# Editing a nanobody against the strands of LSm3

A histidine on a β-strand stands out at this site on U6 snRNA-associated Sm-like protein LSm3 from Brachycera, offering a hydrogen-bonding ring beside a largely hydrophobic patch. The binder was a nanobody of 113 residues, numbered sequentially rather than by an antibody scheme.

Target sequence: MATEEEQLSQVILPVKEPLDLIRLSLDEKVYVKMRNERELRGRLHAFDQHLNMVLGDAEETVTTVEIDEETYEEVYKTTKRTIPMLFVRGDGVILVSPPMRVG

Starting nanobody: QVQLQESGGGLVQAGGSLRLSCAASGNISSDVLMGWYRQAPGKEREFVAAIPDEGNTFYADSVKGRFTISRDNAKNTVYLQMNSLKPEDTAVYYCASGDWDYWGQGTQVTVSS

Predicted structure:
Amino acid sequence: MATEEEQLSQVILPVKEPLDLIRLSLDEKVYVKMRNERELRGRLHAFDQHLNMVLGDAEETVTTVEIDEETYEEVYKTTKRTIPMLFVRGDGVILVSPPMRVG
Amino acid sequence: QVQLQESGGGLVQAGGSLRLSCAASGNISSDVLMGWYRQAPGKEREFVAAIPDEGNTFYADSVKGRFTISRDNAKNTVYLQMNSLKPEDTAVYYCASGDWDYWGQGTQVTVSS
């Protein structure tokens, strides 16, 4: 508790689910939040203890912010692509969750 | 463009071994994930194994300890060594690459008792 501000300022834990819960998602579609406004949805084929993962039929969504040169307002753009077999480096993972967790 | 050609399938007795090869033509970057899927009649395609250019190899639980994936980047070839084969391993095996949305034509593996 006393280090809550320090933890938030350091992005202390990029992954919030225990590895055992991630194992329950094997062969299921998962949501992976990456750094740099990058999100992935795909079938979890395999993972290791460092959260390096292999996703099948992965959909990648990247959100960027651009400044409109005339209005100087923020404009959000998204780009989507599908990757048949994607290797995900665990050092970029913030969050892994099942896709059934819909808000 | 990348073209993938599988070979090495065949008929083998339970307990036996086969080595599958996937030769890639064209420019495959050494940092591309390569892998194998399989599909038995009437079933969905199943992940088998994957190998990144660096780091750990990955396996489906059903093949861990029996199958070994490897790659030879000088030959642009990925291998799947299959040991202790079971009738349940009977399937068409497909090579896949992460560079393109591409699959090979597959190679048949049939395991009999």
């Amino acid at each position: 508790m006393a280090t809550e501000e320090e933890q938030l300022s350091q992005v202390i834990l990029p992954v919030k689910e225990p590895l055992d819960l991630i194992r329950l998602s094997l062969d299921e579609k998962v949501y992976v939040k990456m750094r740099n406004e990058r999100e992935l949805r795909g079938r979890l084929h395999a993972f290791d203890q460092h959260l390096n993962m292999v996703l099948g039929d992965a959909e990648e969504t990247v959100t960027t912010v651009e400044i409109d040169e005339e209005t100087y307002e923020e404009v959000y753009k998204t780009t989507k692509r599908t990757i048949p077999m994607l290797f995900v480096r665990g050092d970029g993972v913030i969050l892994v969750s099942p896709p059934m967790r819909v808000g | 463009q990348v073209q993938l050609q599988e070979s090495g399938g065949g008929l083998v007795q339970a307990g036996g071994s086969l080595r599958l090869s996937c030769a890639a033509s064209g420019n495959i970057s050494s940092d591309v994930l390569m892998g194998w899927y399989r599909q038995a009649p009437g079933k969905e395609r199943e992940f088998v194994a994957a190998i990144p250019d660096e780091g750990n190899t990955f396996y489906a639980d059903s093949v861990k300890g029996r199958f070994t994936i490897s790659r030879d980047n000088a030959k642009n070839t990925v291998y799947l060594q299959m040991n202790s084969l079971k009738p349940e391993d009977t399937a068409v095996y497909y090579c896949a690459s992460g560079d393109w949305d591409y699959w090979g034509q597959g190679t048949q593996v049939t395991v009999s008792s």

Structures and outcomes alike were computed, so every change in binding is a prediction, not a measurement. At the start, the nanobody's framework Tyr37 hydrogen-bonded to target His45 and lay against target Met85, while its framework Phe47 also met the histidine. Each mutant was compared with its parent, the best design up to that point.

## Ala50 to Trp, Phe58 to Tyr

The first mutant had tryptophan in place of Ala50 and tyrosine in place of Phe58, both in CDR2. Ala50 had rested on target Val54, and Phe58 on target Ala46, Phe47, Asp48, Asn52, Val54 and Phe87. The calculation strongly disfavored the pair and gave no reliable pose. Both side chains grew, so crowding around target Val54 was a plausible cause.

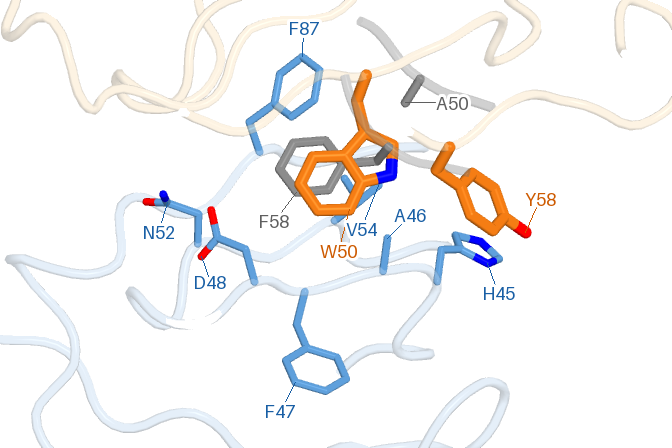
Tryptophan at 50 and tyrosine at 58 near target Val54 and Phe87, with old side chains gray, new ones orange and target residues blue. The close-ups each come from a single predicted structure, whose polar contacts are dashed; the text follows the consensus of the predictions, so the two can differ.

## Met34 to Val, Phe58 to Ile

Valine in place of Met34, a CDR1 residue that grazed target Met85, accompanied isoleucine in place of the broadly engaged Phe58. This mutant was expected to be a weaker binder and could not be placed with confidence. Isoleucine is hydrophobic but may have lacked the flat ring needed to span the patch.

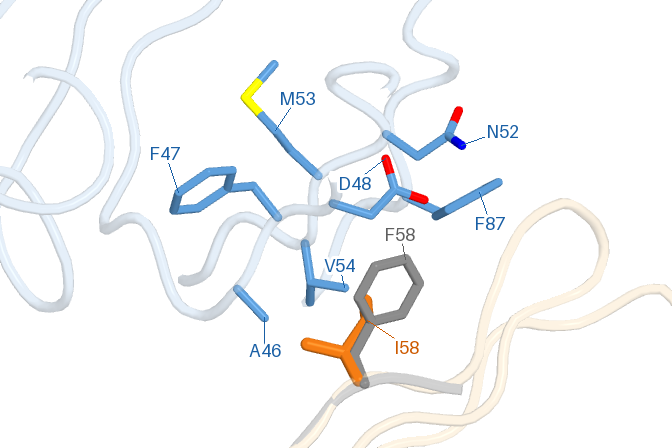
Isoleucine at 58, overlaid on the parent's pose, near target Ala46, Val54 and Phe87.

## Gly35 to Asp, Phe58 to Val, Asp101 to Leu

This mutant carried aspartate in place of Gly35, valine in place of Phe58 and leucine in place of Asp101. Gly35 had brushed target Met85, Phe58 had covered the patch around target Val54, and Asp101 in CDR3 had leaned on target Pro84. Much weaker binding was predicted, with no dependable pose. A charge beside the methionine and the missing ring could each have contributed.

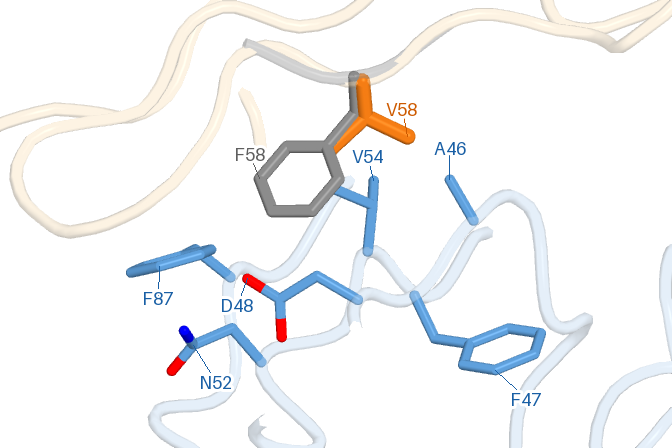
Valine at 58, overlaid on the parent's pose, near target Phe47, Val54 and Phe87.

## Gly35 to Phe, Ala96 to Ile

Two small residues at the edge of target Met85 were enlarged, with phenylalanine in place of Gly35 and isoleucine in place of Ala96. The calculation disfavored them, and the binding mode was uncertain. Hydrophobic groups suit methionine in principle, but there may have been no room for these.

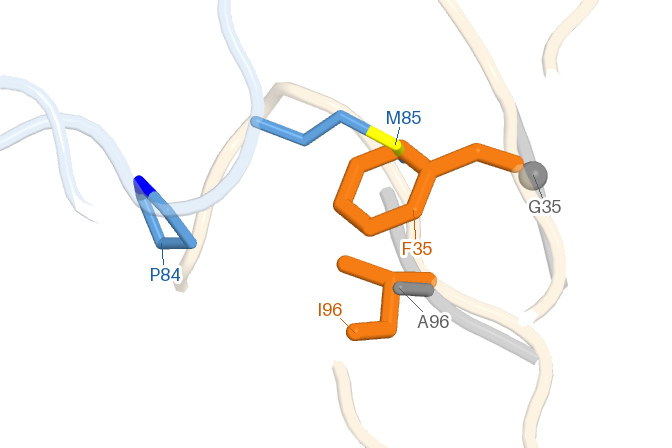
Phenylalanine at 35 and isoleucine at 96, overlaid on the parent's pose, beside target Pro84 and Met85.

## Gly35 to Asp, Phe58 to Met

Aspartate in place of Gly35, near target Met85, was paired with methionine in place of Phe58, which lay against target Val54 and Phe87. A far weaker binder was expected, and no convincing complex emerged. Flexible methionine may have imitated a rigid ring poorly, though the aspartate alone could have been responsible.

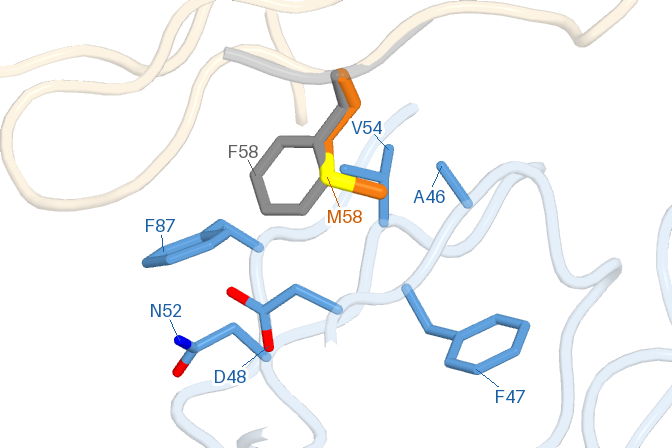
Methionine at 58, overlaid on the parent's pose, near target Asn52, Val54 and Phe87.

## Leu33 to Ile, Met34 to Thr, Phe58 to Leu

The edits were isoleucine in place of Leu33, threonine in place of Met34 and leucine in place of Phe58. Leu33 had contacted target Met85, Leu86 and Phe87, Met34 had skimmed the same methionine, and Phe58 had shared the phenylalanine. The combination was disfavored by the calculation, and its pose was unresolved. Losing the aromatic ring was again a possible reason.

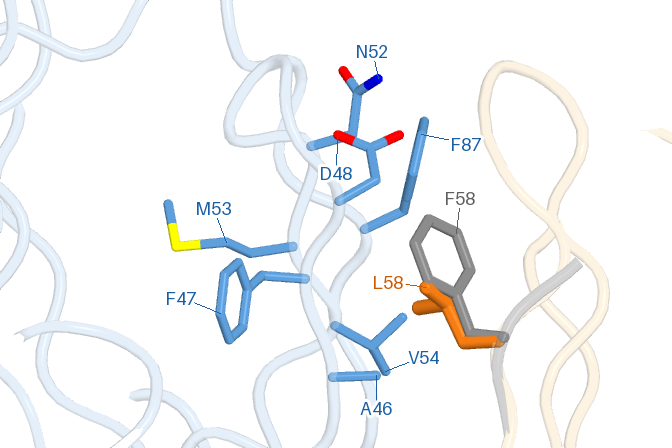
Leucine at 58, overlaid on the parent's pose, near target Ala46, Val54 and Phe87.

## Met34 to Ile, Ala50 to Tyr

Isoleucine in place of Met34, which lightly touched target Met85, came with tyrosine in place of Ala50, the partner of target Val54. Predicted binding fell sharply, without a trustworthy pose. Since Phe58 was intact, the result strengthened the suspicion that position 50 had little space, although the edit at 34 remained an alternative explanation.

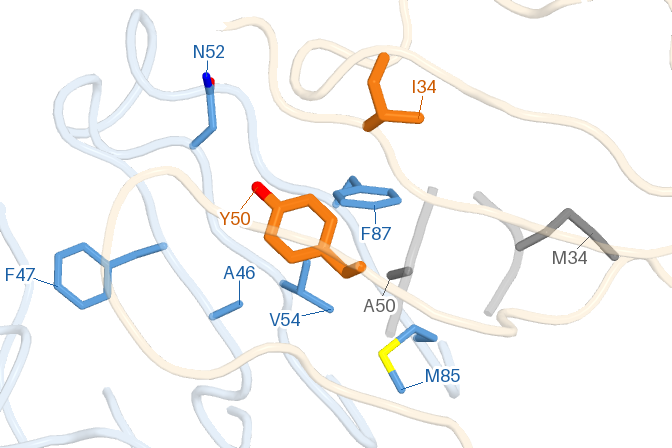
Tyrosine at 50 and isoleucine at 34 with target Val54, Met85 and Phe87.

## Phe58 to Trp, Gly98 to Trp

Tryptophan stood in place of both Phe58, on the patch around target Val54, and Gly98, a CDR3 residue that grazed target Ile83 and Met85. The calculation heavily disfavored this mutant and settled on no pose. Aromatic character was kept at 58, but either indole may have been too large.

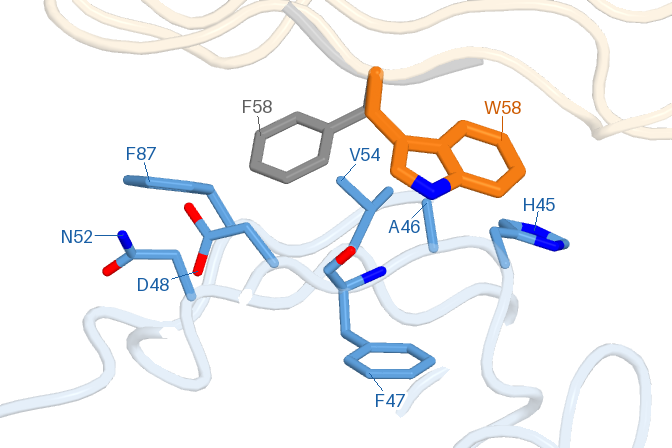
Tryptophan at 58, overlaid on the parent's pose, near target His45, Val54 and Phe87.

## Phe58 to Val, Asp101 to Thr

Valine in place of Phe58 was combined with threonine in place of Asp101, altering the residues that met target Phe87 and Pro84, respectively. The mutant was expected to bind more weakly, and its placement was unreliable. Valine was probably too short to cover what the ring had covered.

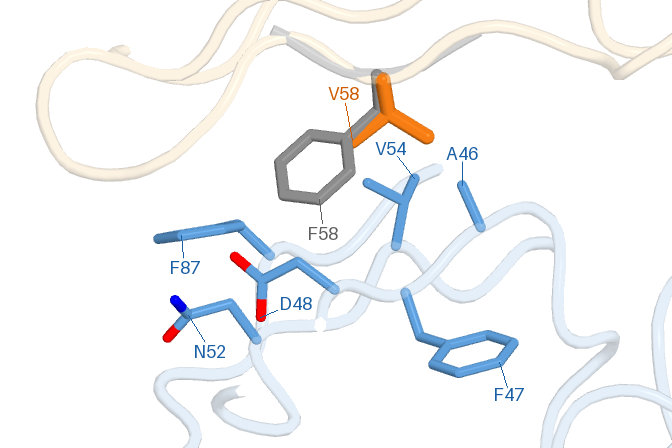
Valine at 58, overlaid on the parent's pose, near target Asp48, Val54 and Phe87.

## Tyr59 to Asn, Asp101 to Gly

This mutant had asparagine in place of Tyr59, which brushed target Ala46, and glycine in place of Asp101, which leaned on target Pro84. It was favored by the calculation and became the parent. The pose shifted, with Asn59 still brushing the alanine and Gly101 only grazing the proline. Removing a carboxylate beside a nonpolar ring may have helped, but the contacts did not establish a cause.

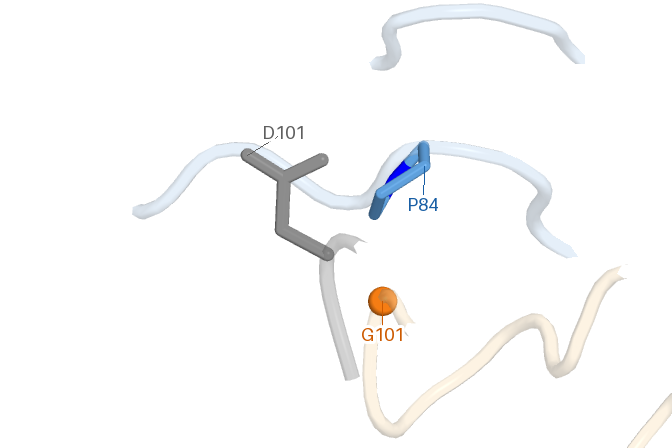
Glycine in place of Asp101 beside target Pro84.

## Gly35 to Arg, Pro52 to Ala

The new parent received arginine in place of Gly35, at the margin of target Met85, and alanine in place of Pro52, which sat against target Phe87. A much weaker binder was predicted, with no credible pose. Arginine may not have fitted, and alanine gave up the favorable stacking that proline can make with an aromatic ring.

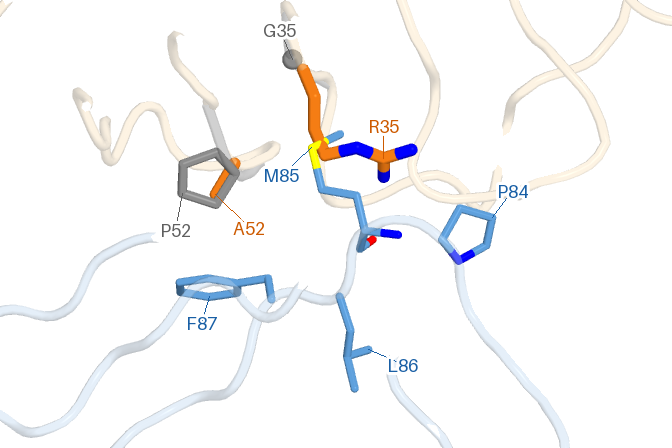
Arginine at 35 and alanine at 52, overlaid on the parent's pose, near target Met85 and Phe87.

## Phe58 to Tyr, Gly98 to Ile

Tyrosine in place of Phe58, on the patch around target Val54, was joined by isoleucine in place of Gly98, which now skimmed target Ile83, Pro84 and Met85. The pair was strongly disfavored by the calculation, and the complex was poorly defined. Even a hydroxyl may have been unwelcome at 58, or CDR3 may have needed the smallness and flexibility of glycine.

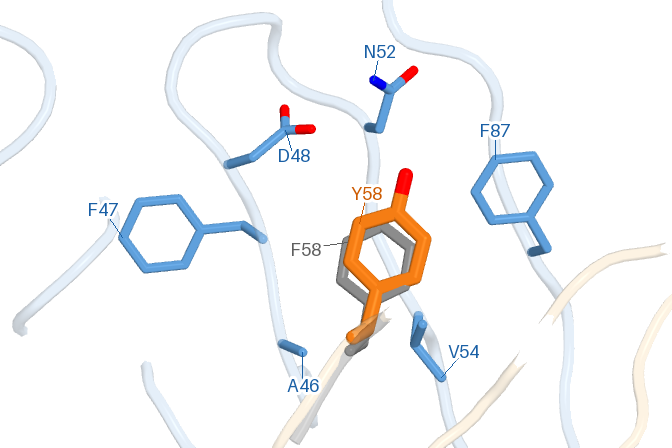
Tyrosine at 58 near target Asp48, Asn52 and Phe87.

## Leu33 to Met, Met34 to Val, Phe58 to Leu

Here the edits were methionine in place of Leu33, valine in place of Met34 and leucine in place of Phe58. The first two residues had touched target Met85, and the first and last had touched target Phe87. Binding was expected to be far weaker, and no firm pose was found. All three remained hydrophobic, suggesting that shape mattered too.

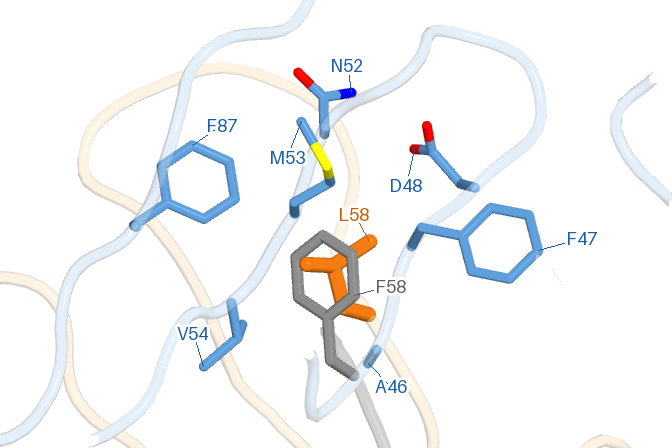
Leucine at 58 near target Phe47, Val54 and Phe87.

## Asn59 to Tyr, Trp100 to Glu

Tyrosine in place of Asn59 restored the original residue at the edge of target Ala46, while glutamate in place of Trp100 changed a CDR3 residue with no lasting target contact. The calculation favored this mutant, making it the parent. Tyr59 brushed the alanine, Glu100 stayed clear of the target, and binder Lys64 came near the like charge of target Arg23. These contacts did not explain the gain.

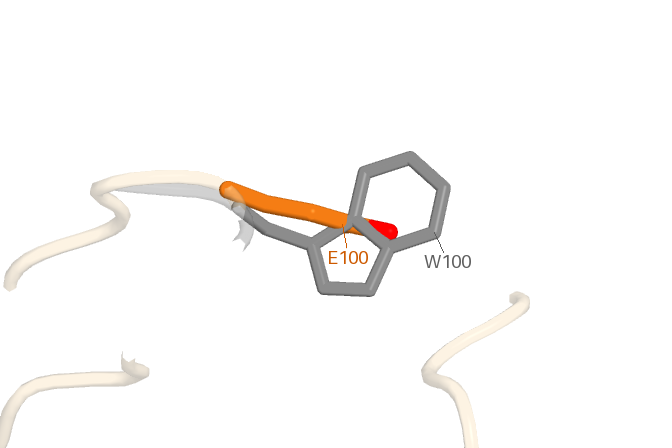
Glutamate in place of Trp100, with no target residue near enough to be drawn.

## Pro52 to Leu, Gly101 to Asp

Leucine in place of Pro52, the partner of target Phe87, came with aspartate in place of Gly101, which grazed target Pro84. The result was expected to be a much weaker binder. In a different pose, Leu52 had left Phe87 and only brushed target Phe47 and Asp48, while Asp101 approached target Asp91. Lost proline packing and charge repulsion were both plausible costs, although the starting design had accommodated Asp101.

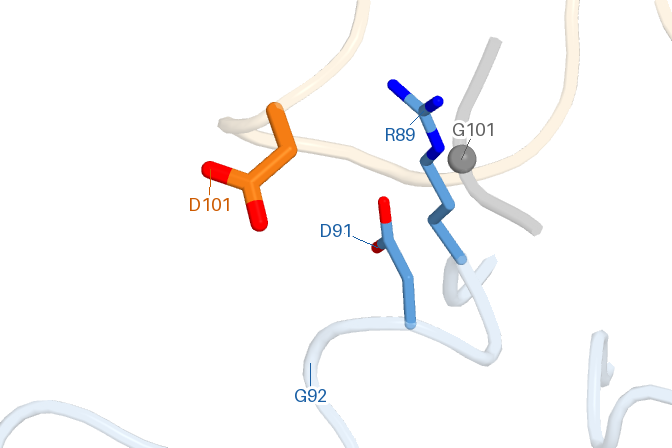
Aspartate in place of Gly101 with target Arg89, Asp91 and Gly92, the parent overlaid on the new pose.

## Phe58 to Gly, Gly98 to Glu, Asp99 to Ile

This mutant had glycine in place of Phe58, glutamate in place of Gly98 and isoleucine in place of Asp99. Phe58 had covered the patch around target Val54, while both CDR3 residues had lightly touched target Ile83 and Met85. The calculation disfavored it by a wide margin and yielded no secure pose. Deleting the ring probably left a gap, and glutamate brought charge toward nonpolar side chains.

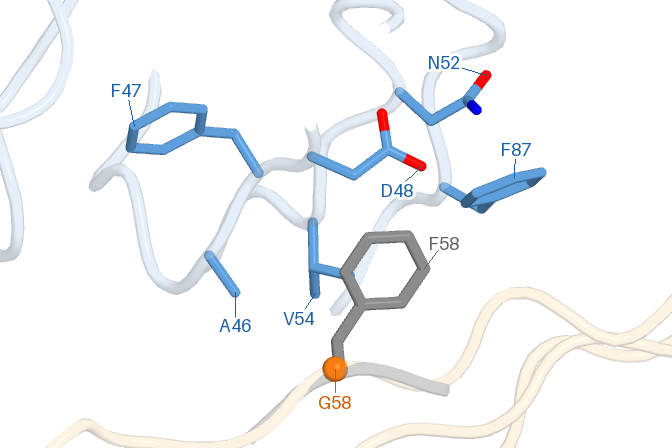
Glycine at 58, overlaid on the parent's pose, near target Ala46, Val54 and Phe87.

## Val32 to Asp, Leu33 to Ile, Gly55 to Glu

Aspartate in place of Val32 and glutamate in place of Gly55 altered positions without persistent target contacts, while isoleucine in place of Leu33 changed the partner of target Met85, Leu86 and Phe87. The mutant was expected to be a stronger binder, and its edits were kept. Ile33 retained target Met85 and Phe87 and exchanged Leu86 for Val54, whereas neither acid made a steady contact. The β-branched side chain may have fitted better, but its effect was not isolated, and it had also appeared in a disfavored mutant lacking Phe58.

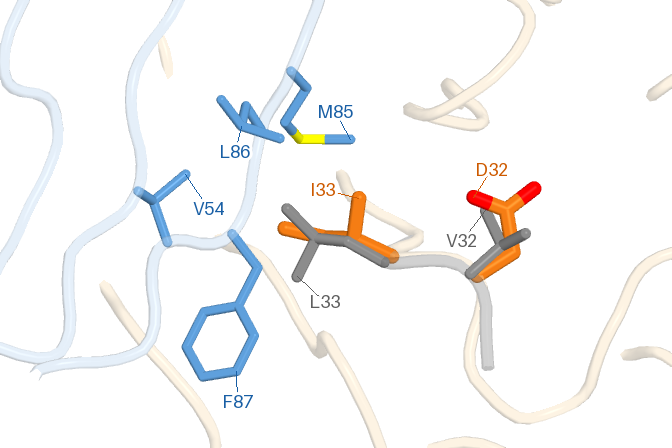
Isoleucine at 33 and aspartate at 32 with target Val54, Met85, Leu86 and Phe87.

## The final design and the preferences of the site

That last mutant was the best overall, strongly favored by the calculation over the start and with a confidently predicted interface. It carried Asp32, Ile33, Glu55, Glu100 and Gly101.

Final nanobody: QVQLQESGGGLVQAGGSLRLSCAASGNISSDDIMGWYRQAPGKEREFVAAIPDEENTFYADSVKGRFTISRDNAKNTVYLQMNSLKPEDTAVYYCASGDEGYWGQGTQVTVSS

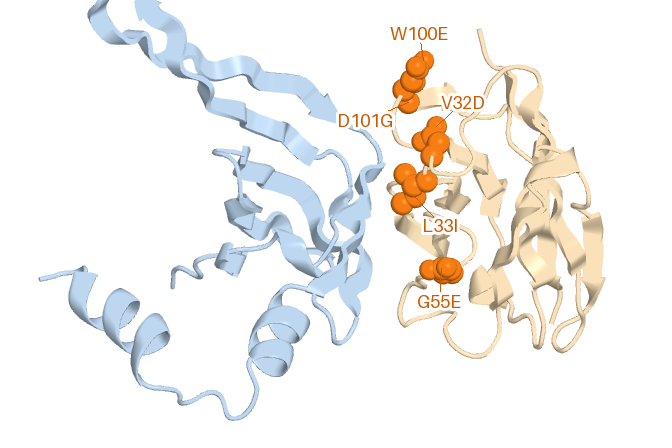
The final complex, with the target pale blue, the binder pale orange and side chains differing from the start as orange spheres.

The predictions favored a closely fitted, mostly hydrophobic interface. On the binder, that meant Tyr37 hydrogen-bonding to target His45 with framework Phe47 alongside, both left unedited throughout. It also meant a branched aliphatic residue at 33 against target Val54, Met85 and Phe87, a small alanine at 50 on Val54, and proline at 52 on Phe87. Phenylalanine at 58 made the broadest contact, and every mutant that replaced it was disfavored, whether with an aromatic, aliphatic or minimal residue.

The calculations also argued against enlarging binder Gly35, Ala50, Ala96 or Gly98, and against replacing Met34 or Pro52. New acidic residues were accommodated at 32, 55 and 100, away from the contact surface, and glycine was retained at 101. Because every mutant combined edits, these predicted preferences remained inferences at each individual position.